User: What surface does this nanobody cover on its target, the Rhs core protein with extension from Enterobacteriaceae?

Target: MTVTGAEGYYNATLDYGDGCTTVTDGKGTHRYYYDPDGNILREAAPDGSTTTYEWDEFHHLLARHSPAGRVEKFEYNAALGQLSRYTAADGAEWQYCYDERGLLSNITDPAGQTWTQQCDERGLPVSLVSPTGRRDPAGVHRSGAVVGNIPPG

Starting nanobody: QVQLQESGGGLVQPGGSLRLSCAASGGTLRFEGMSWVRQAPGEGREWVSSIDDMFNATFYADSVKGRFTIARDNVKNTLYLLMDSLKSDDTAVYYCAKSFGPFILGDYDHWGQGTQVTVSS

Backbone model:
């Protein structure tokens, strides 16, 4: 299978063999390794650095091991197999709770502050309420402004 | 280590359509919260749309809801923004951005170079 990047900028060639897909582009050769069920197990960058993935028997991602010893962990609720905790490589923890319908209802950040997602009758997000009660529409802060880092330059 | 490269921008007449693409290398996008963010000349950055497979959810700013569609192709490792019914207010540089892990509240660790969209006639 040939993978072509948008507008020809990132053109890639796929080479199948032994559960490994090779993608060659302008940055070099990338290798992607899969188990028989199609779950990604390992990614190798052109410089030889690797990212590896751990899965449970139900095909939930349990851990991602990135270069320089970085480890991310994923935990799921027993009832529905939904993501309940994410642990970043620096140890910061995020927690996720779901309502009776199985929809995401709460996000708890590493400082322990809880953001509440509210939905309409159709189950679509309509607001995200901060721990202090200030409301943002559907995960968007203040009129669509980006929250977080400014782009380089 | 992921690298992001946007493309698909250009000049289009009002009412027209464009498809933006964000190709990723050096890592899969599958487990990441991904967003499109735009910046018009002389203005701050404006969040446009987000997608996160871990929550099986897509989100849109009110200004683009119903006109824009975010999509991800995990086989091609590419994020898309399908823009319909374009207006002059949509003129901006469009960036794709990756959140760290499965979290989409706007703390981005990787950005693309941007692609220019200009809507005029």
């Amino acid at each position: 299978m040939t993978v072509t990047g948008a507008e020809g900028y990132y053109n890639a060639t796929l080479d199948y063999g032994d559960g490994c897909t090779t993608v060659t582009d302008g940055k070099g050769t990338h290798r992607y390794y899969y188990d028989p069920d199609g779950n990604i197990l390992r990614e190798a960058a052109p410089d030889g650095s690797t990212t590896t993935y751990e899965w449970d028997e139900f095909h939930h991602l349990l851990a991602r091991h990135s270069p320089a010893g970085r480890v991310e962990k994923f935990e799921y609720n027993a009832a529905l197999g939904q993501l309940s905790r994410y642990t970043a490589a620096d140890g910061a923890e995020w927690q996720y709770c779901y309502d009776e319908r199985g929809l995401l209802s709460n996000i708890t950040d590493p400082a322990g502050q809880t953001w509440t997602q509210q939905c309409d009758e159709r189950g679509l997000p309509v607001s995200l309420v901060s721990p202090t009660g200030r409301r943002d529409p559907a995960g968007v802060h203040r009129s669509g402004a980006v929250v977080g880092n400014i782009p380089p330059g | 280590q992921v690298q992001l490269q946007e493309s698909g921008g250009g000049l289009v007449q009002p009412g027209g359509s464009l498809r933006l693409s964000c190709a990723a290398s050096g890592g899969t996008l599958r487990f990441e919260g991904m967003s499109w963010v735009r910046q018009a000349p002389g203005e701050g950055r404006e969040w446009v749309s987000s997608i996160d497979d871990m929550f099986n959810a897509t989100f849109y700013a009110d200004s683009v809801k119903g006109r824009f569609t975010i999509a991800r192709d995990n086989v091609k490792n590419t994020l898309y923004l399908l823009m319909d019914s374009l207006k002059s207010d949509d003129t901006a540089v469009y960036y794709c951005a990756k959140s760290f892990g499965p979290f989409i509240l706007g703390d981005y660790d990787h950005w693309g170079q941007g692609t220019q969209v200009t809507v005029s006639s």

Reply: It lies across a run of strands and adjoining loops rich in aromatic and aliphatic side chains, with a few charged ones among them. The structures and binding effects here are plausible, but all are computed rather than measured. Numbering is sequential along each chain, not by an antibody scheme.

User: Estimate whether Phe31→Met in the nanobody's CDR1 improves, impairs or maintains binding.

Reply: It likely impairs it. Phe31 nestles against the target's Ile40, Tyr53, Trp55 and Leu61, whereas the methionine variant cannot be placed reliably. A flexible chain may suit this patch less than a flat ring does. The start remains the running best.

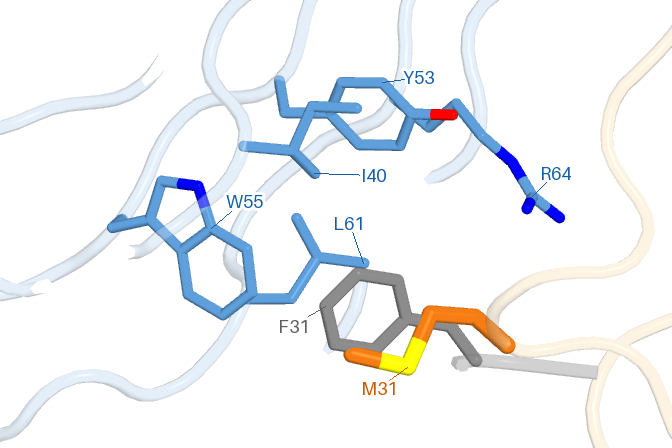
Phe31→Met near target Ile40, Tyr53, Trp55 and Leu61, with the old side chain gray, the new one orange and target residues blue. Here and below, any dashes link polar atoms that lie close in one sampled model; the discussion ignores those that don't recur across predictions.

User: Is binding gained or reduced with Phe31→Lys?

Reply: Reduced, by prediction. No dependable binding arrangement emerges, plausibly because lysine removes the ring and brings a charge to that hydrophobic patch.

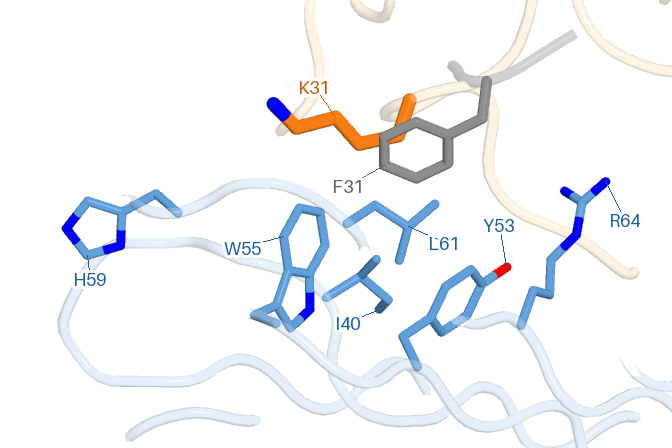
Phe31→Lys near target Ile40, Tyr53, Trp55 and Leu61.

User: Weaker or stronger with Asp107→Leu in CDR3?

Reply: Predicted to be weaker. Asp107 has no lasting target contact and the variant's placement is uncertain, so contacts don't explain the loss.

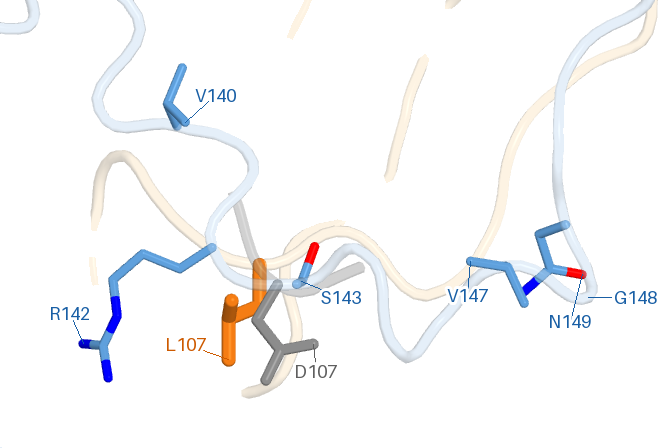
Asp107→Leu with target Val140, Arg142 and Ser143.

User: Up, down or flat: binding after Phe59→Ala in CDR2?

Reply: Flat, as modelled. Phe59 rests on target Pro125, while alanine finds no steady partner. The nanobody shifts and loses some framework contacts too, apparently at little cost. The start stays the running best.

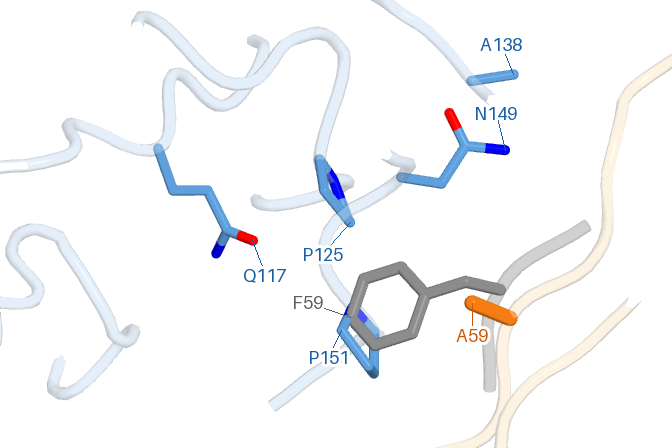
Phe59→Ala with target Gln117, Pro125 and Ala138.

User: What does Gly26→Trp in CDR1 do to binding strength?

Reply: Predicted strength decreases. Gly26 only grazes target His30 and Tyr32, and the tryptophan variant has no convincing fit. The loop may lack room for the ring or need glycine's flexibility.

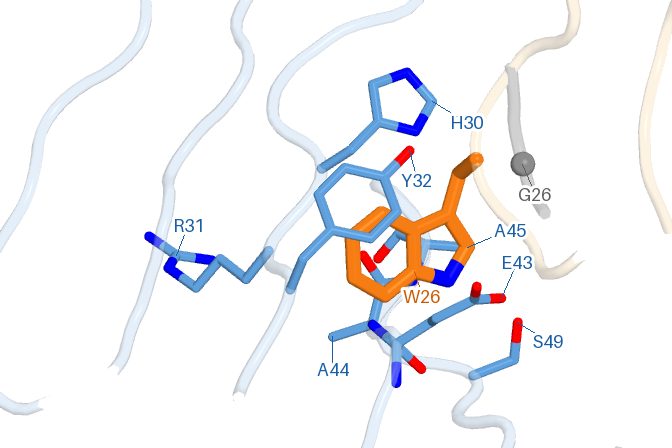
Gly26→Trp, laid onto the earlier design's pose, near target His30, Tyr32 and Glu43.

User: Is the Phe55→Leu variant, in CDR2, predicted to bind more strongly?

Reply: Yes, far more strongly, and it becomes the running best. Leucine meets the same target residues as phenylalanine: Leu83, Tyr96 and Leu104. The nanobody resettles, its Ser7, Trp47 and Met54 leaving target Glu7, Val140 and Tyr76, respectively. A smaller, branched side chain may fit better, though the contacts don't account for so large a gain.

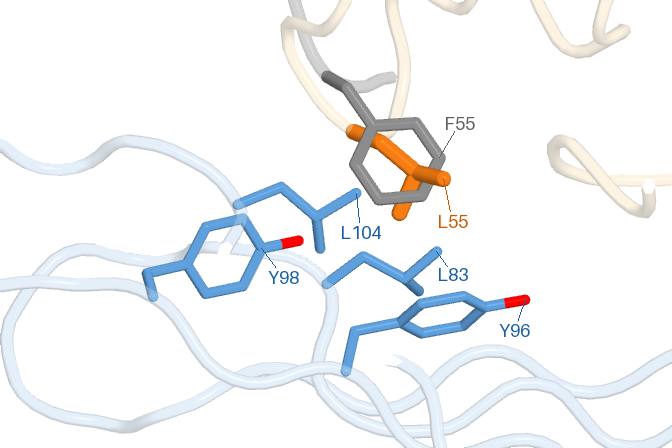
Phe55→Leu near target Leu83, Tyr96 and Leu104.

User: From there, would Leu55→Lys improve, impair or maintain binding?

Reply: It is expected to impair it severely. Leucine's packing gives way to a complex that cannot be modelled with confidence. Burying a charge against target Leu83, Tyr96 and Leu104 is probably costly. Leu55 stays.

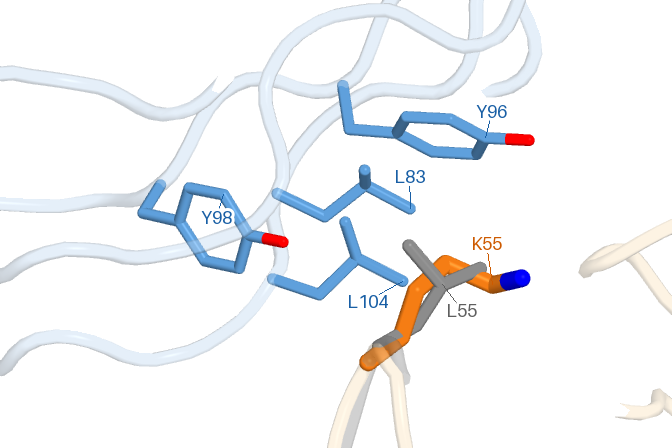
Leu55→Lys near target Leu83, Tyr96 and Leu104.

User: Is binding gained or reduced with Pro102→Val in CDR3?

Reply: Neither; the prediction is about the same. Valine takes over proline's contacts with target Phe74, Leu83 and Tyr86, and a shift returns the nanobody's Trp47 to target Val140. Either compact side chain seems to fit, and proline is kept.

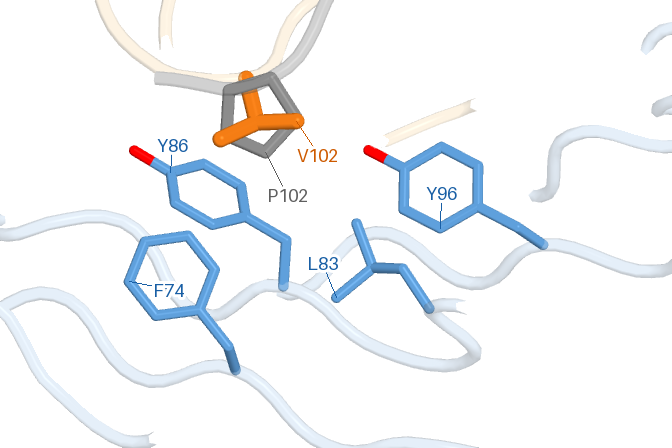
Pro102→Val near target Phe74, Leu83 and Tyr86.

User: Weaker or stronger with Pro102→Leu?

Reply: Weaker, as computed. Leucine still reaches target Phe74 and Tyr86 but misses Leu83, and the nanobody moves, parting its Gln3 from target Lys27. Since valine is tolerated, the likely problem is leucine's extra bulk.

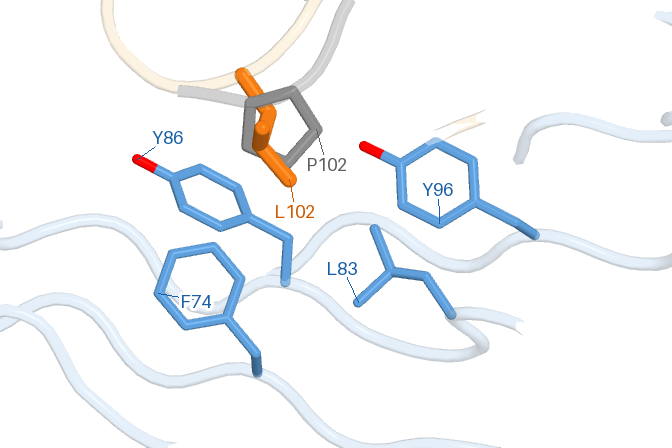
Pro102→Leu near target Phe74, Leu83 and Tyr86.

User: Up, down or flat after Leu105→Glu in CDR3?

Reply: Predicted binding is flat. In the running best, Leu105 merely brushes target Val140 and His141, while glutamate lies against target Trp115 in a shifted complex. There may be little packing to lose, and leucine is retained.

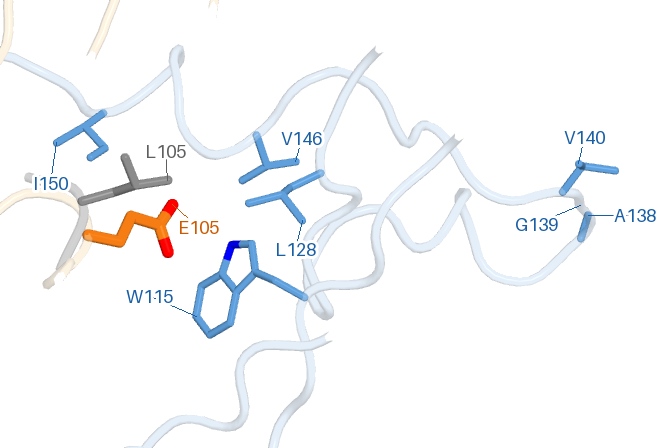
Leu105→Glu with target Trp115, Leu128 and Val140.

User: How does Gly106→Ala, next along the loop, affect binding strength?

Reply: Modelled strength is essentially unaffected. With some repositioning, the added methyl turns a glancing touch on target Val140 into packing, seemingly too little to matter. The mutation isn't carried forward.

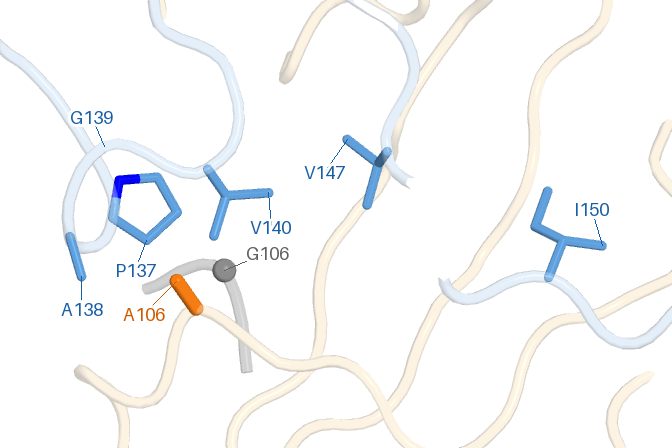
Gly106→Ala near target Ala138, Gly139 and Val140.

User: Is the Phe100→Pro variant, also in CDR3, predicted to bind more strongly?

Reply: Yes, it appears to, and Pro100 joins Leu55 in the running best. Phe100 leans on target Glu72, whereas Pro100 makes a backbone hydrogen bond to target Tyr86. The accompanying shift brings the nanobody's Phe103 onto target Ile107. Proline restricts the backbone, which may hold the loop in a favorable shape.

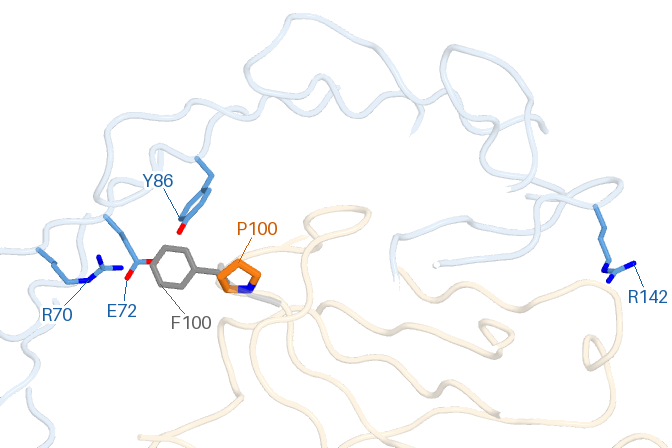
Phe100→Pro near target Glu72 and Tyr86.

User: Estimate whether Glu32→Asp in CDR1 improves, impairs or maintains binding.

Reply: It likely improves it, so this step is kept too. Both acids form a salt bridge with target Arg64, but aspartate is one methylene shorter and the nanobody settles differently. Its Thr28 gains a hydrogen bond to target Glu43, and its Asp62 a salt bridge with target Arg135. These may outweigh the contacts its Pro100 and Ile104 lose with target Tyr86.

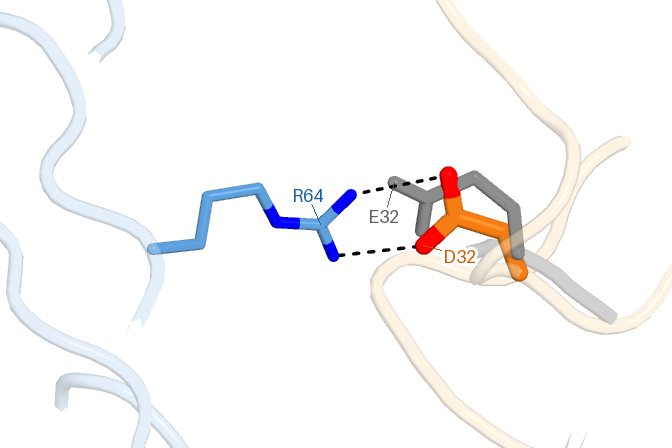
Glu32→Asp beside target Arg64.

User: Is binding gained or reduced with Phe103→Val in CDR3?

Reply: Neither; it is predicted to be comparable, and Phe103 stays. The ring contacts target Ile107 and Leu128, while valine meets target Tyr86 and Trp94. As the nanobody shifts, its Ile104 swaps target Trp94 for Ile107, its Leu55 leaves target Leu83, and its Asp32 nears the like-charged target Glu72. The changes seem to roughly cancel.

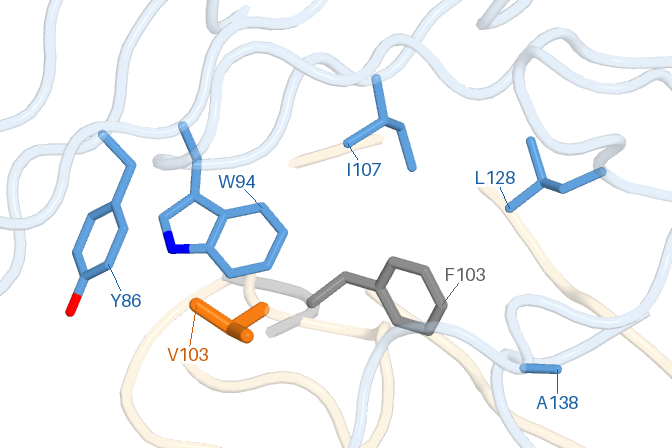
Phe103→Val near target Tyr86, Trp94, Ile107 and Leu128.

User: Weaker or stronger with Phe31→Tyr?

Reply: Weaker, by prediction. The nanobody shifts, yet tyrosine keeps phenylalanine's contacts with target Ile40, Tyr53, Trp55 and Leu61, so these alone don't explain the drop. The added hydroxyl may be crowded or lack a hydrogen-bond partner.

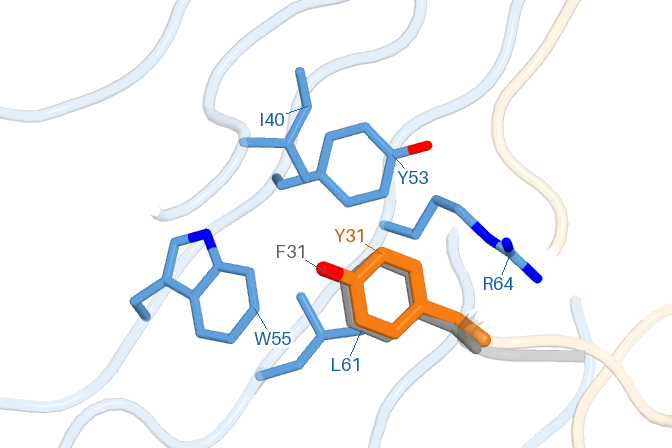
Phe31→Tyr near target Ile40, Tyr53, Trp55 and Leu61.

User: Which design ranks best overall?

Reply: The one carrying Phe55→Leu, Phe100→Pro and Glu32→Asp, whose predicted binding is far better than the start's, with a confidently modelled interface.

Its sequence: QVQLQESGGGLVQPGGSLRLSCAASGGTLRFDGMSWVRQAPGEGREWVSSIDDMLNATFYADSVKGRFTIARDNVKNTLYLLMDSLKSDDTAVYYCAKSPGPFILGDYDHWGQGTQVTVSS

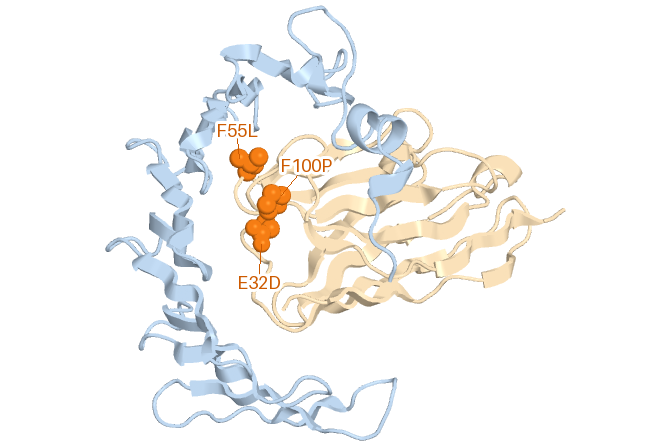
The whole final complex, with the target pale blue, the nanobody pale orange and side chains that differ from the start as orange spheres.

User: What does this target want from a binder?

Reply: The predictions favor hydrophobic side chains sized to each patch. That means phenylalanine at nanobody position 31 against target Ile40, Tyr53, Trp55 and Leu61; leucine at 55 against target Leu83, Tyr96 and Leu104; and compact proline or valine at 102 against target Phe74, Leu83 and Tyr86. They also favor the short acid aspartate at 32, paired with target Arg64, and proline at 100, whose backbone hydrogen-bonds to that same arginine in the final design.

Nanobody positions 59, 103, 105 and 106 appear to tolerate the mutations tried. The predictions argue against lysine at 31 or 55, methionine or tyrosine at 31, leucine at 102 or 107, and tryptophan at 26.